# Mutating a nanobody against the protease Prp

The target is the ribosomal processing cysteine protease Prp from Bacillota: MIKVQIKRNNKYITQIKIKGHAQFGEYGKDLVCAGVSAVATGICNTLAKKGFLEEKKCAIILKNGNIMIDVYENDEVMQVILETLVISLESFTEDYHQYIKITYEEE

The starting nanobody, numbered sequentially rather than by an antibody scheme: QVKLQESGGGLVQPGGSLRLSCASSVPLSSLVNIGWYRQAPGKQRELVAGINFLGMIKYADSVKGRFTISRDDAKNTVFLQMNSLTTEDTAVYYCNADVLDLGGDDDYWGQGTQVTVSS

In silico complex, binder last:
Amino acid sequence: MIKVQIKRNNKYITQIKIKGHAQFGEYGKDLVCAGVSAVATGICNTLAKKGFLEEKKCAIILKNGNIMIDVYENDEVMQVILETLVISLESFTEDYHQYIKITYEEE
Amino acid sequence: QVKLQESGGGLVQPGGSLRLSCASSVPLSSLVNIGWYRQAPGKQRELVAGINFLGMIKYADSVKGRFTISRDDAKNTVFLQMNSLTTEDTAVYYCNADVLDLGGDDDYWGQGTQVTVSS
Repeated sequence: MIKVQIKRNNKYITQIKIKGHAQFGEYGKDLVCAGVSAVATGICNTLAKKGFLEEKKCAIILKNGNIMIDVYENDEVMQVILETLVISLESFTEDYHQYIKITYEEE
Repeated sequence: QVKLQESGGGLVQPGGSLRLSCASSVPLSSLVNIGWYRQAPGKQRELVAGINFLGMIKYADSVKGRFTISRDDAKNTVFLQMNSLTTEDTAVYYCNADVLDLGGDDDYWGQGTQVTVSS
């Protein structure tokens, strides 16, 4: 199961974690894993190409197949990009809730 | 498994200072994030300050300019220097660490240390 955790402060995203395990043999899970990976990769590349990593406004940590996006200095364009990731991940839960779970935390 | 032990809490007058310590059972370099949360009675737990393994630091708006987080990798310890304390800073302060690893556990919590700001 892919586990997503989204942290906010008021309305602003402060952190997104995407954690998952490769479990082969289930067709629907393989599709969700591929879809999540494609969307997450595209969003992370966009954050990098916009200079947010170089400017140290956010950090992207990849460890053991897990992804963490952590926000240090907010930016309006960055928030639109992060909300796009959240909305994309939420779209998977509508039809694939057995393969992906999203939790929300206020901090 | 990560074990965290807080110390340095206590009773202090408004305007005073305290320094909290969090000792980690593992090298700080093995943690993605480590920092401090606090919870006042009847309120939600809130982030106070955090530092990642790259040395990037964030603070809650309510503590910016008054609190300073730092780390000593040789001692596996993270500190929170709290200056200009007000009664609104009264809470249990928890150390929290995130490893982004190992099968689903996201983070580890200390037992907490009480900070009381009172006349």

All structures and outcomes here come from computation, not from experiment.

## Ser30Leu + Asn33Asp + Phe53Leu

Is this candidate worse at binding than the starting design?

Yes, it is predicted to be far worse, so the starting design remains the template, the best design so far. In CDR1, Asn33 hydrogen-bonds to the target's Asp70, whereas Asp33 rests against target Met68 and brings a negative charge near that same aspartate. In CDR2, Leu53 loses most of the phenylalanine's contact with target Ile61. Leu30 gains a backbone hydrogen bond to target Lys63. Repulsion and lost packing plausibly outweigh such gains, though the mutations cannot be judged separately.

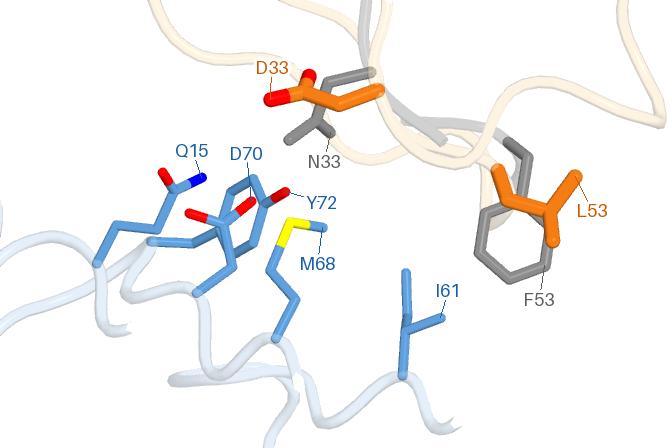
Asn33Asp and Phe53Leu near target Ile61, Met68 and Asp70, with old side chains gray, new ones orange and target residues blue. In every panel, a dashed line is a polar contact in that particular model; a bond that most other predictions lack is treated as absent in the text.

## Asp101Ala

Is it true that Asp101Ala binds more poorly than the template?

No, predicted binding is comparable, and the template stays. This CDR3 position trades a hydrogen bond with target Asn64 for backbone hydrogen bonds to target Lys19 and Asn66, which may offset the loss.

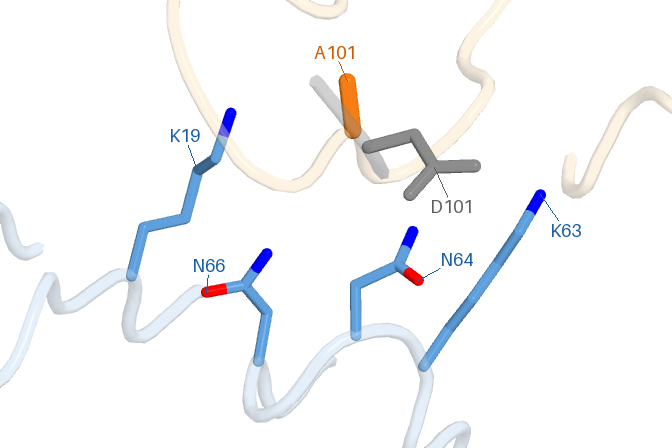
Asp101Ala with target Lys19, Lys63, Asn64 and Asn66.

## Asn33Glu + Gly55Arg + Met56Leu

What do these mutations do to the strength of the complex?

They weaken it greatly in the prediction and are dropped. The template's Asn33 bonds to target Asp70, its Met56 in CDR2 lies against target Lys56, Ala59 and Tyr72, and its Gly55 has no lasting contact. The candidate cannot be placed reliably, so its contacts are unknown. An acid near Asp70 and the loss of methionine are both suspects.

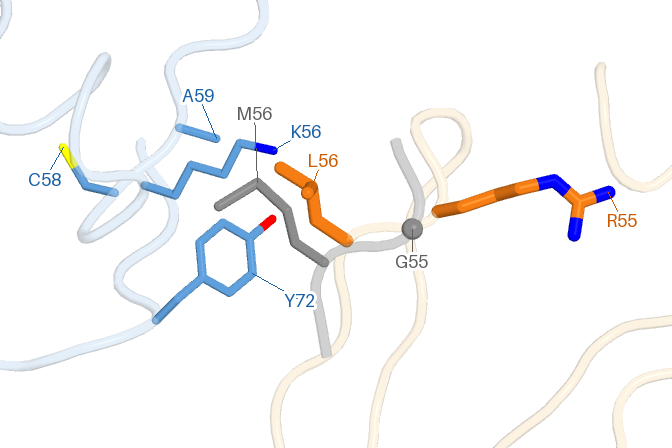
Met56Leu and Gly55Arg with target Lys56, Ala59 and Tyr72.

## Ser30Tyr

In the model, does Ser30Tyr tighten or loosen the complex?

It loosens the modelled complex, so serine stays. Both residues merely graze target Lys63 from CDR1, and the contacts do not explain the loss.

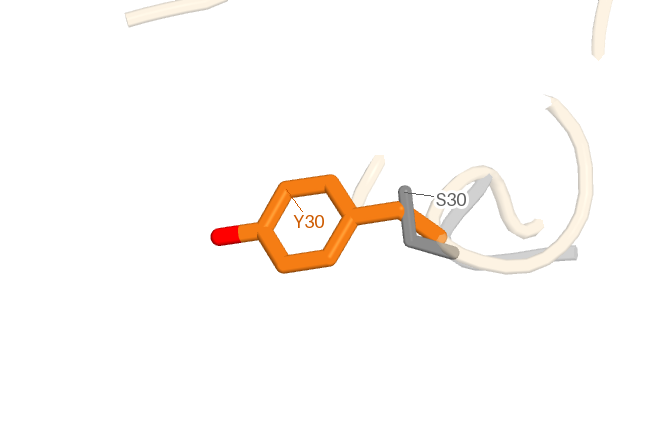
Ser30Tyr, with no target residue near enough to draw.

## Lys58Val + Asp101His + Asp106Tyr

Is this candidate a poorer binder than the template?

Yes, it is computed to be far poorer and is set aside. The template's Lys58, in CDR2, forms a salt bridge with target Asp70, bonds to the backbone of target Val71 and leans on target Tyr72. In CDR3, Asp101 bonds to target Asn64 and Asp106 pairs with target Lys19. No dependable arrangement emerges for the candidate, perhaps because both loops lose complementary charges at once.

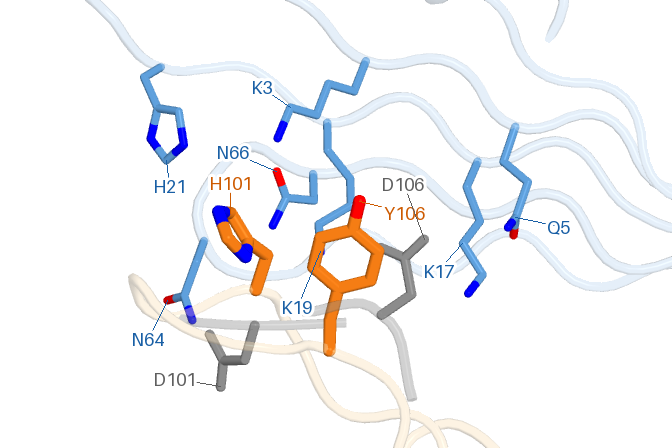
Asp101His and Asp106Tyr, overlaid on the template's pose, with target Lys17, Lys19 and Asn64.

## Gly104Asn

Would a colleague be justified in thinking that Gly104Asn weakens binding?

No, predicted binding is about the same, and glycine stays. At this CDR3 position glycine only brushes target Lys19, and asparagine adds an equally faint contact with target Lys3.

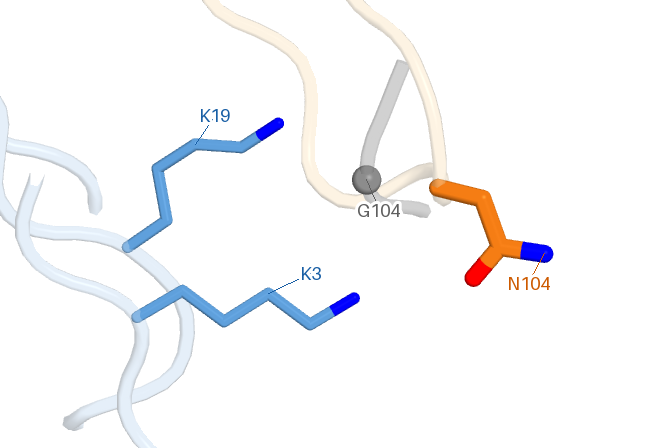
Gly104Asn with target Lys3 and Lys19.

## Met56Leu + Val99Phe + Gly103Ile

How do these mutations affect the strength of the complex?

The predicted complex is much weaker, and none is kept. They replace the methionine lying on target Lys56, Ala59 and Tyr72, and add bulk in CDR3, where Val99 makes a backbone hydrogen bond to target Lys63 and Gly103 has no regular partner. The candidate's placement is too uncertain to show which change matters.

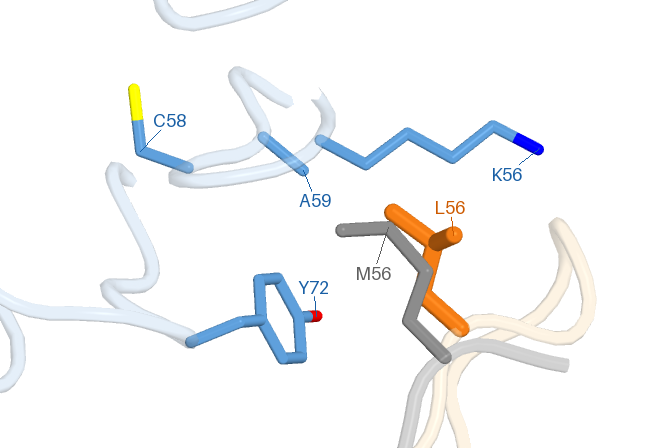
Met56Leu with target Lys56, Cys58, Ala59 and Tyr72.

## Asn33Ala + Phe53Tyr + Met56Glu

Does this combination tighten or loosen the modelled complex?

It loosens it severely and is discarded. Alanine cannot keep Asn33's hydrogen bond to target Asp70, tyrosine adds a hydroxyl to the ring that meets target Ile61, and glutamate puts a charge where methionine packs. Without a trustworthy structure for the candidate, these remain only possible causes.

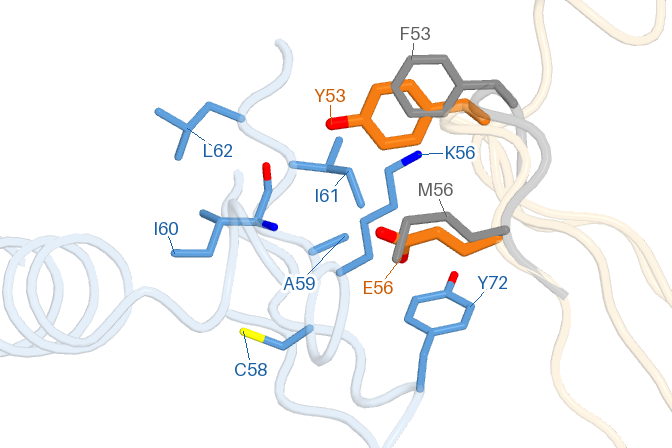
Phe53Tyr and Met56Glu, overlaid on the template's pose, with target Ala59, Ile61 and Tyr72.

## Met56Ser + Ile57Pro + Asp106Pro

Is this candidate worse at binding than the template?

Yes, far worse by prediction, so the template stands. Serine is probably too short to reproduce Met56's packing, and Pro106 cannot form the salt bridge to target Lys19. The binder's Ile57 only skims target Tyr72, but proline at either site could distort the backbone. The model settles on no clear binding mode to check these ideas against.

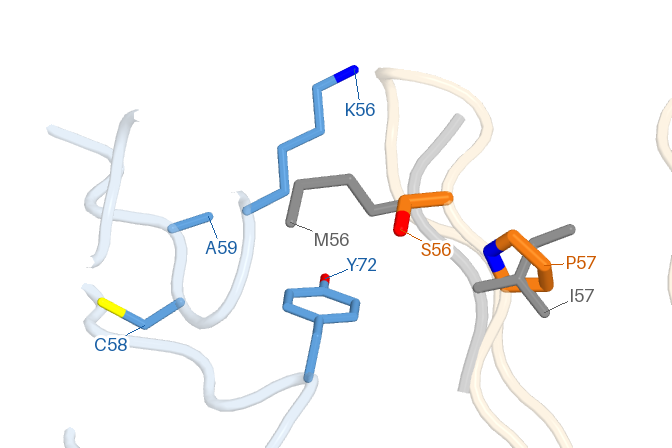
Met56Ser and Ile57Pro, overlaid on the template's pose, with target Lys56, Ala59 and Tyr72.

## Asp98Gly + Asp105Thr + Asp106Pro

Is it true that these mutations make binding poorer?

Yes, predicted binding falls sharply, and they are dropped. In CDR3, Asp98 and Asp106 form salt bridges with target Lys17 and Lys19 respectively, while Asp105 has no stable partner. The new contacts cannot be established, but removing the acids that face this lysine-bearing strand is a likely cost, as is altering the loop's shape.

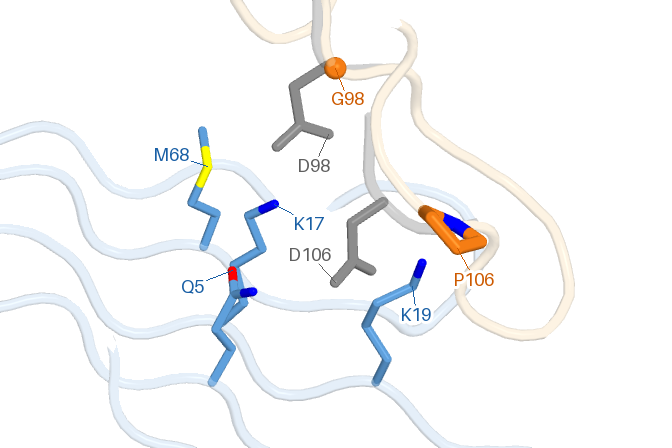
Asp98Gly and Asp106Pro, overlaid on the template's pose, with target Lys17 and Lys19.

## Ile57Val + Asp98Glu + Val99Thr

What does this set do to the strength of the complex?

Nothing notable in the prediction, so the template is unchanged. The longer Glu98 keeps the salt bridge to target Lys17 and also reaches the target's Lys7, Gln15 and Met68. Thr99 loses the backbone bond to target Lys63, and Val57 remains marginal to the interface. Gains and losses may cancel: extra contacts need not mean a better design.

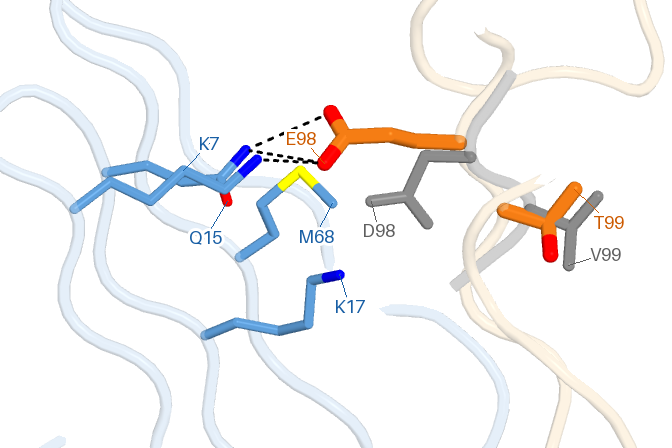
Asp98Glu and Val99Thr with target Lys7, Gln15, Lys17 and Met68.

## Met56Glu

In the model, does Met56Glu alone tighten or loosen the complex?

It greatly loosens the modelled complex, and methionine stays. With glutamate, the nanobody has no well-defined position on the target. The patch formed by target Lys56, Ala59 and Tyr72 seems to need a flexible nonpolar partner, even though its lysine might appear to invite an acid.

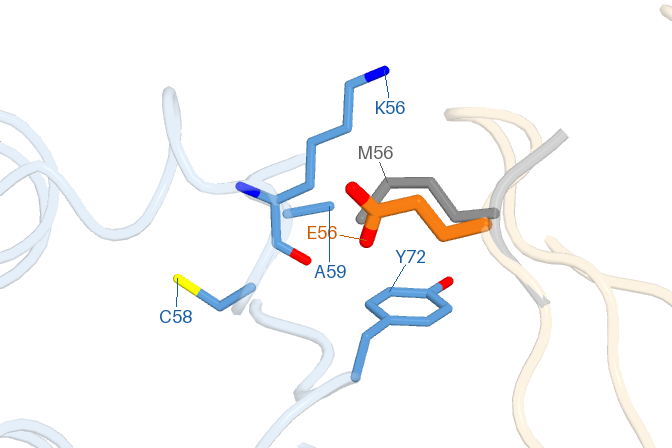
Met56Glu, overlaid on the template's pose, with target Lys56, Ala59 and Tyr72.

## Leu102Asn

Is the Leu102Asn candidate worse at binding than the template?

No, it is predicted to be better and becomes the new template. Leucine at this CDR3 position makes no persistent contact. Asparagine nestles against target Asn64 and hydrogen-bonds to both that residue's backbone and target Asn66. An amide can donate and accept hydrogen bonds, which probably suits this polar spot.

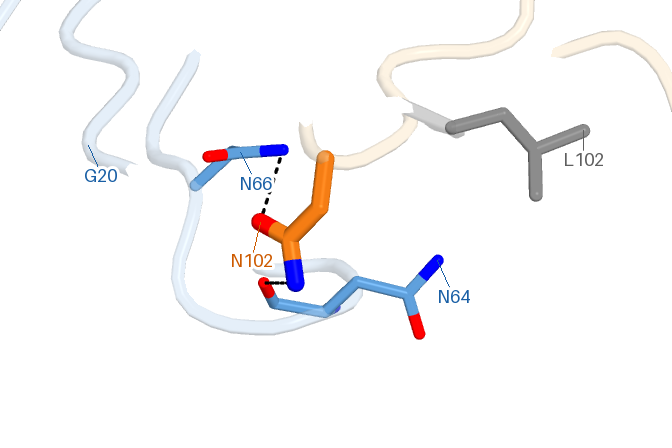
Leu102Asn with target Gly20, Asn64 and Asn66.

## Val32Ile

Is it fair to say that Val32Ile binds more poorly than the template?

Yes, computed binding is weaker, so valine stays. Both side chains reach from CDR1 to target Ile61 and Met68. The contacts do not explain the difference, though the extra carbon may crowd a snug fit.

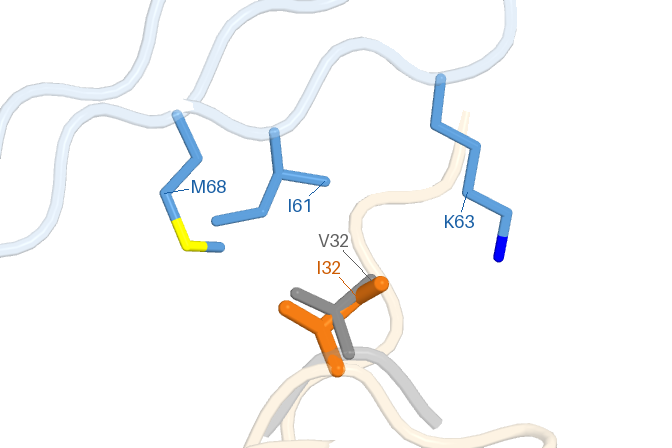
Val32Ile with target Ile61, Lys63 and Met68.

## Gly103Asp

What does Gly103Asp do to the strength of the complex?

Its predicted effect is negligible, and it is not adopted. Neither residue engages the target consistently from this CDR3 position, so the added charge apparently finds no partner.

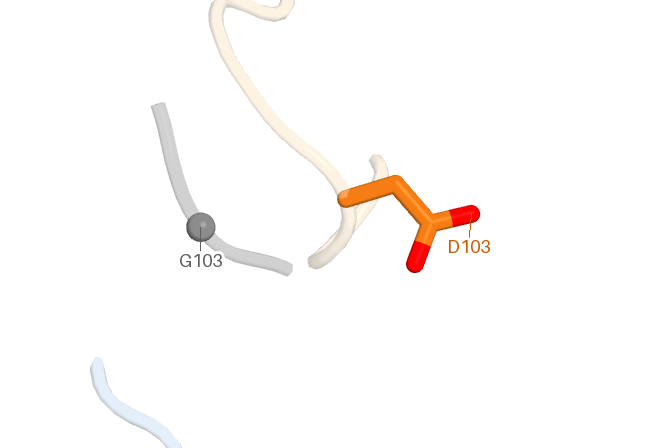
Gly103Asp, with the template overlaid on the candidate's pose and no target residue near enough to draw.

## Ser30Ala + Asn102Ile + Asp105Glu

Do these mutations tighten or loosen the modelled complex?

They loosen it and are left behind. Ile102 still touches target Asn64 but loses the hydrogen bonds to it and to target Asn66. Ala30 gains a backbone bond to target Lys63, and Glu105, like the aspartate, hardly reaches target Lys19. The lost amide is the likeliest cause, although it is not tested alone here.

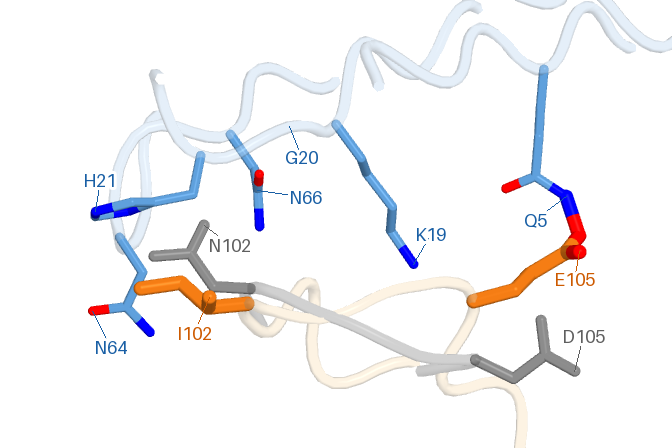
Asn102Ile and Asp105Glu with target Lys19, Asn64 and Asn66.

## Asn33Val

Is the Asn33Val candidate a weaker binder than the template?

No, it is predicted to be stronger, and Val33 joins Asn102 in the template. This CDR1 position gives up its hydrogen bond to target Asp70 and sits against target Met68 instead. Nonpolar contact seems worth more here than the polar bond. The earlier Asp33 also reaches Met68, but valine does so without bringing a like charge near Asp70.

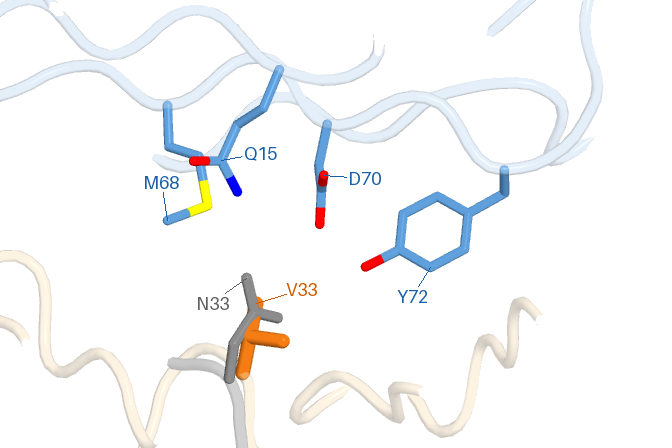
Asn33Val with target Gln15, Met68, Asp70 and Tyr72.

## Val99Asn + Gly104Asp + Asp106Ser

Is it true that this candidate binds more poorly than the template?

No, it is expected to bind more strongly, and all three CDR3 mutations are kept. Asp104 forms a salt bridge with target Lys3, where glycine only grazes target Lys19. Ser106 replaces the template's salt bridges to target Lys17 and Lys19 with hydrogen bonds, and Asn99 preserves the backbone bond to target Lys63. Nearby, Asp101 gains a salt bridge to target Lys63, and Gly103 a backbone bond to target Lys19. The loop's charges may be better placed, but no single mutation can take the credit.

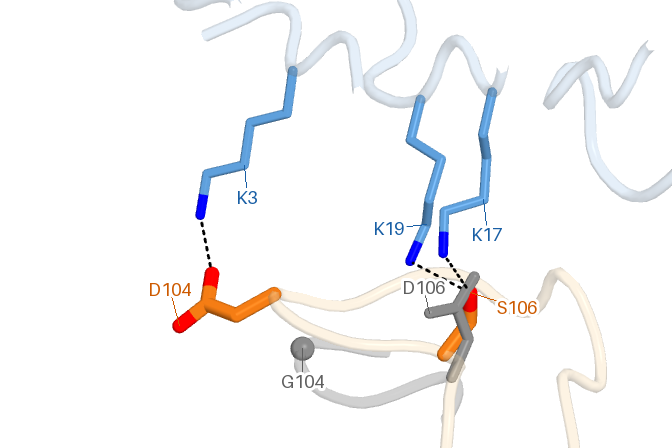
Gly104Asp and Asp106Ser with target Lys3, Lys17 and Lys19.

## What does Prp want from a binder?

The best design carries Asn33Val + Val99Asn + Leu102Asn + Gly104Asp + Asp106Ser and is predicted to bind far better than the starting nanobody, with a confidently modelled interface.

Its sequence is: QVKLQESGGGLVQPGGSLRLSCASSVPLSSLVVIGWYRQAPGKQRELVAGINFLGMIKYADSVKGRFTISRDDAKNTVFLQMNSLTTEDTAVYYCNADNLDNGDDSDYWGQGTQVTVSS

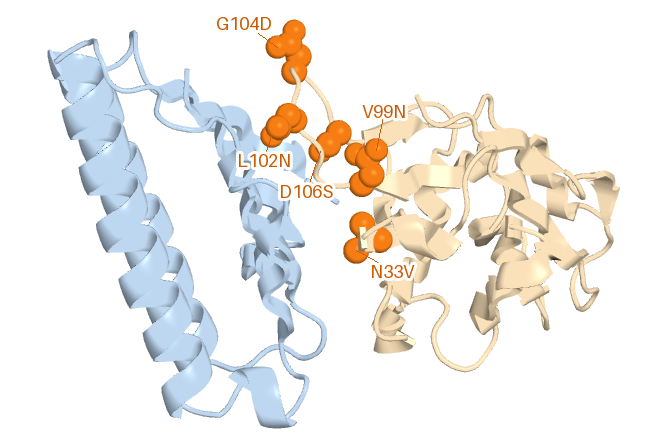
The whole final complex, with the target pale blue, the binder pale orange and side chains that differ from the start as orange spheres.

The predictions favor nonpolar cover for the target's Ile61 and Met68, supplied by the binder's Val32, Val33, Phe53 and Leu100. Beside this, they favor binder Met56 against target Lys56, Ala59 and Tyr72, and a positive Lys58 opposite target Asp70. The binder's Asn52 and framework Tyr37, Gln44 and Leu47 add contacts that no mutation tests.

In CDR3, they favor acidic and polar side chains that reach a partner: Asp98, Asp101 and Asp104 for target Lys17, Lys63 and Lys3 respectively, an amide at 102 for target Asn66, and a hydrogen-bond acceptor at 106 for target Lys17 and Lys19.

On the binder, they argue directly against glutamate at 56, isoleucine at 32 and tyrosine at 30. Less certainly, since these come only in combinations, they disfavor an acid at 33, replacements for Phe53 or Lys58, leucine or serine at 56, and proline at 57 or 106.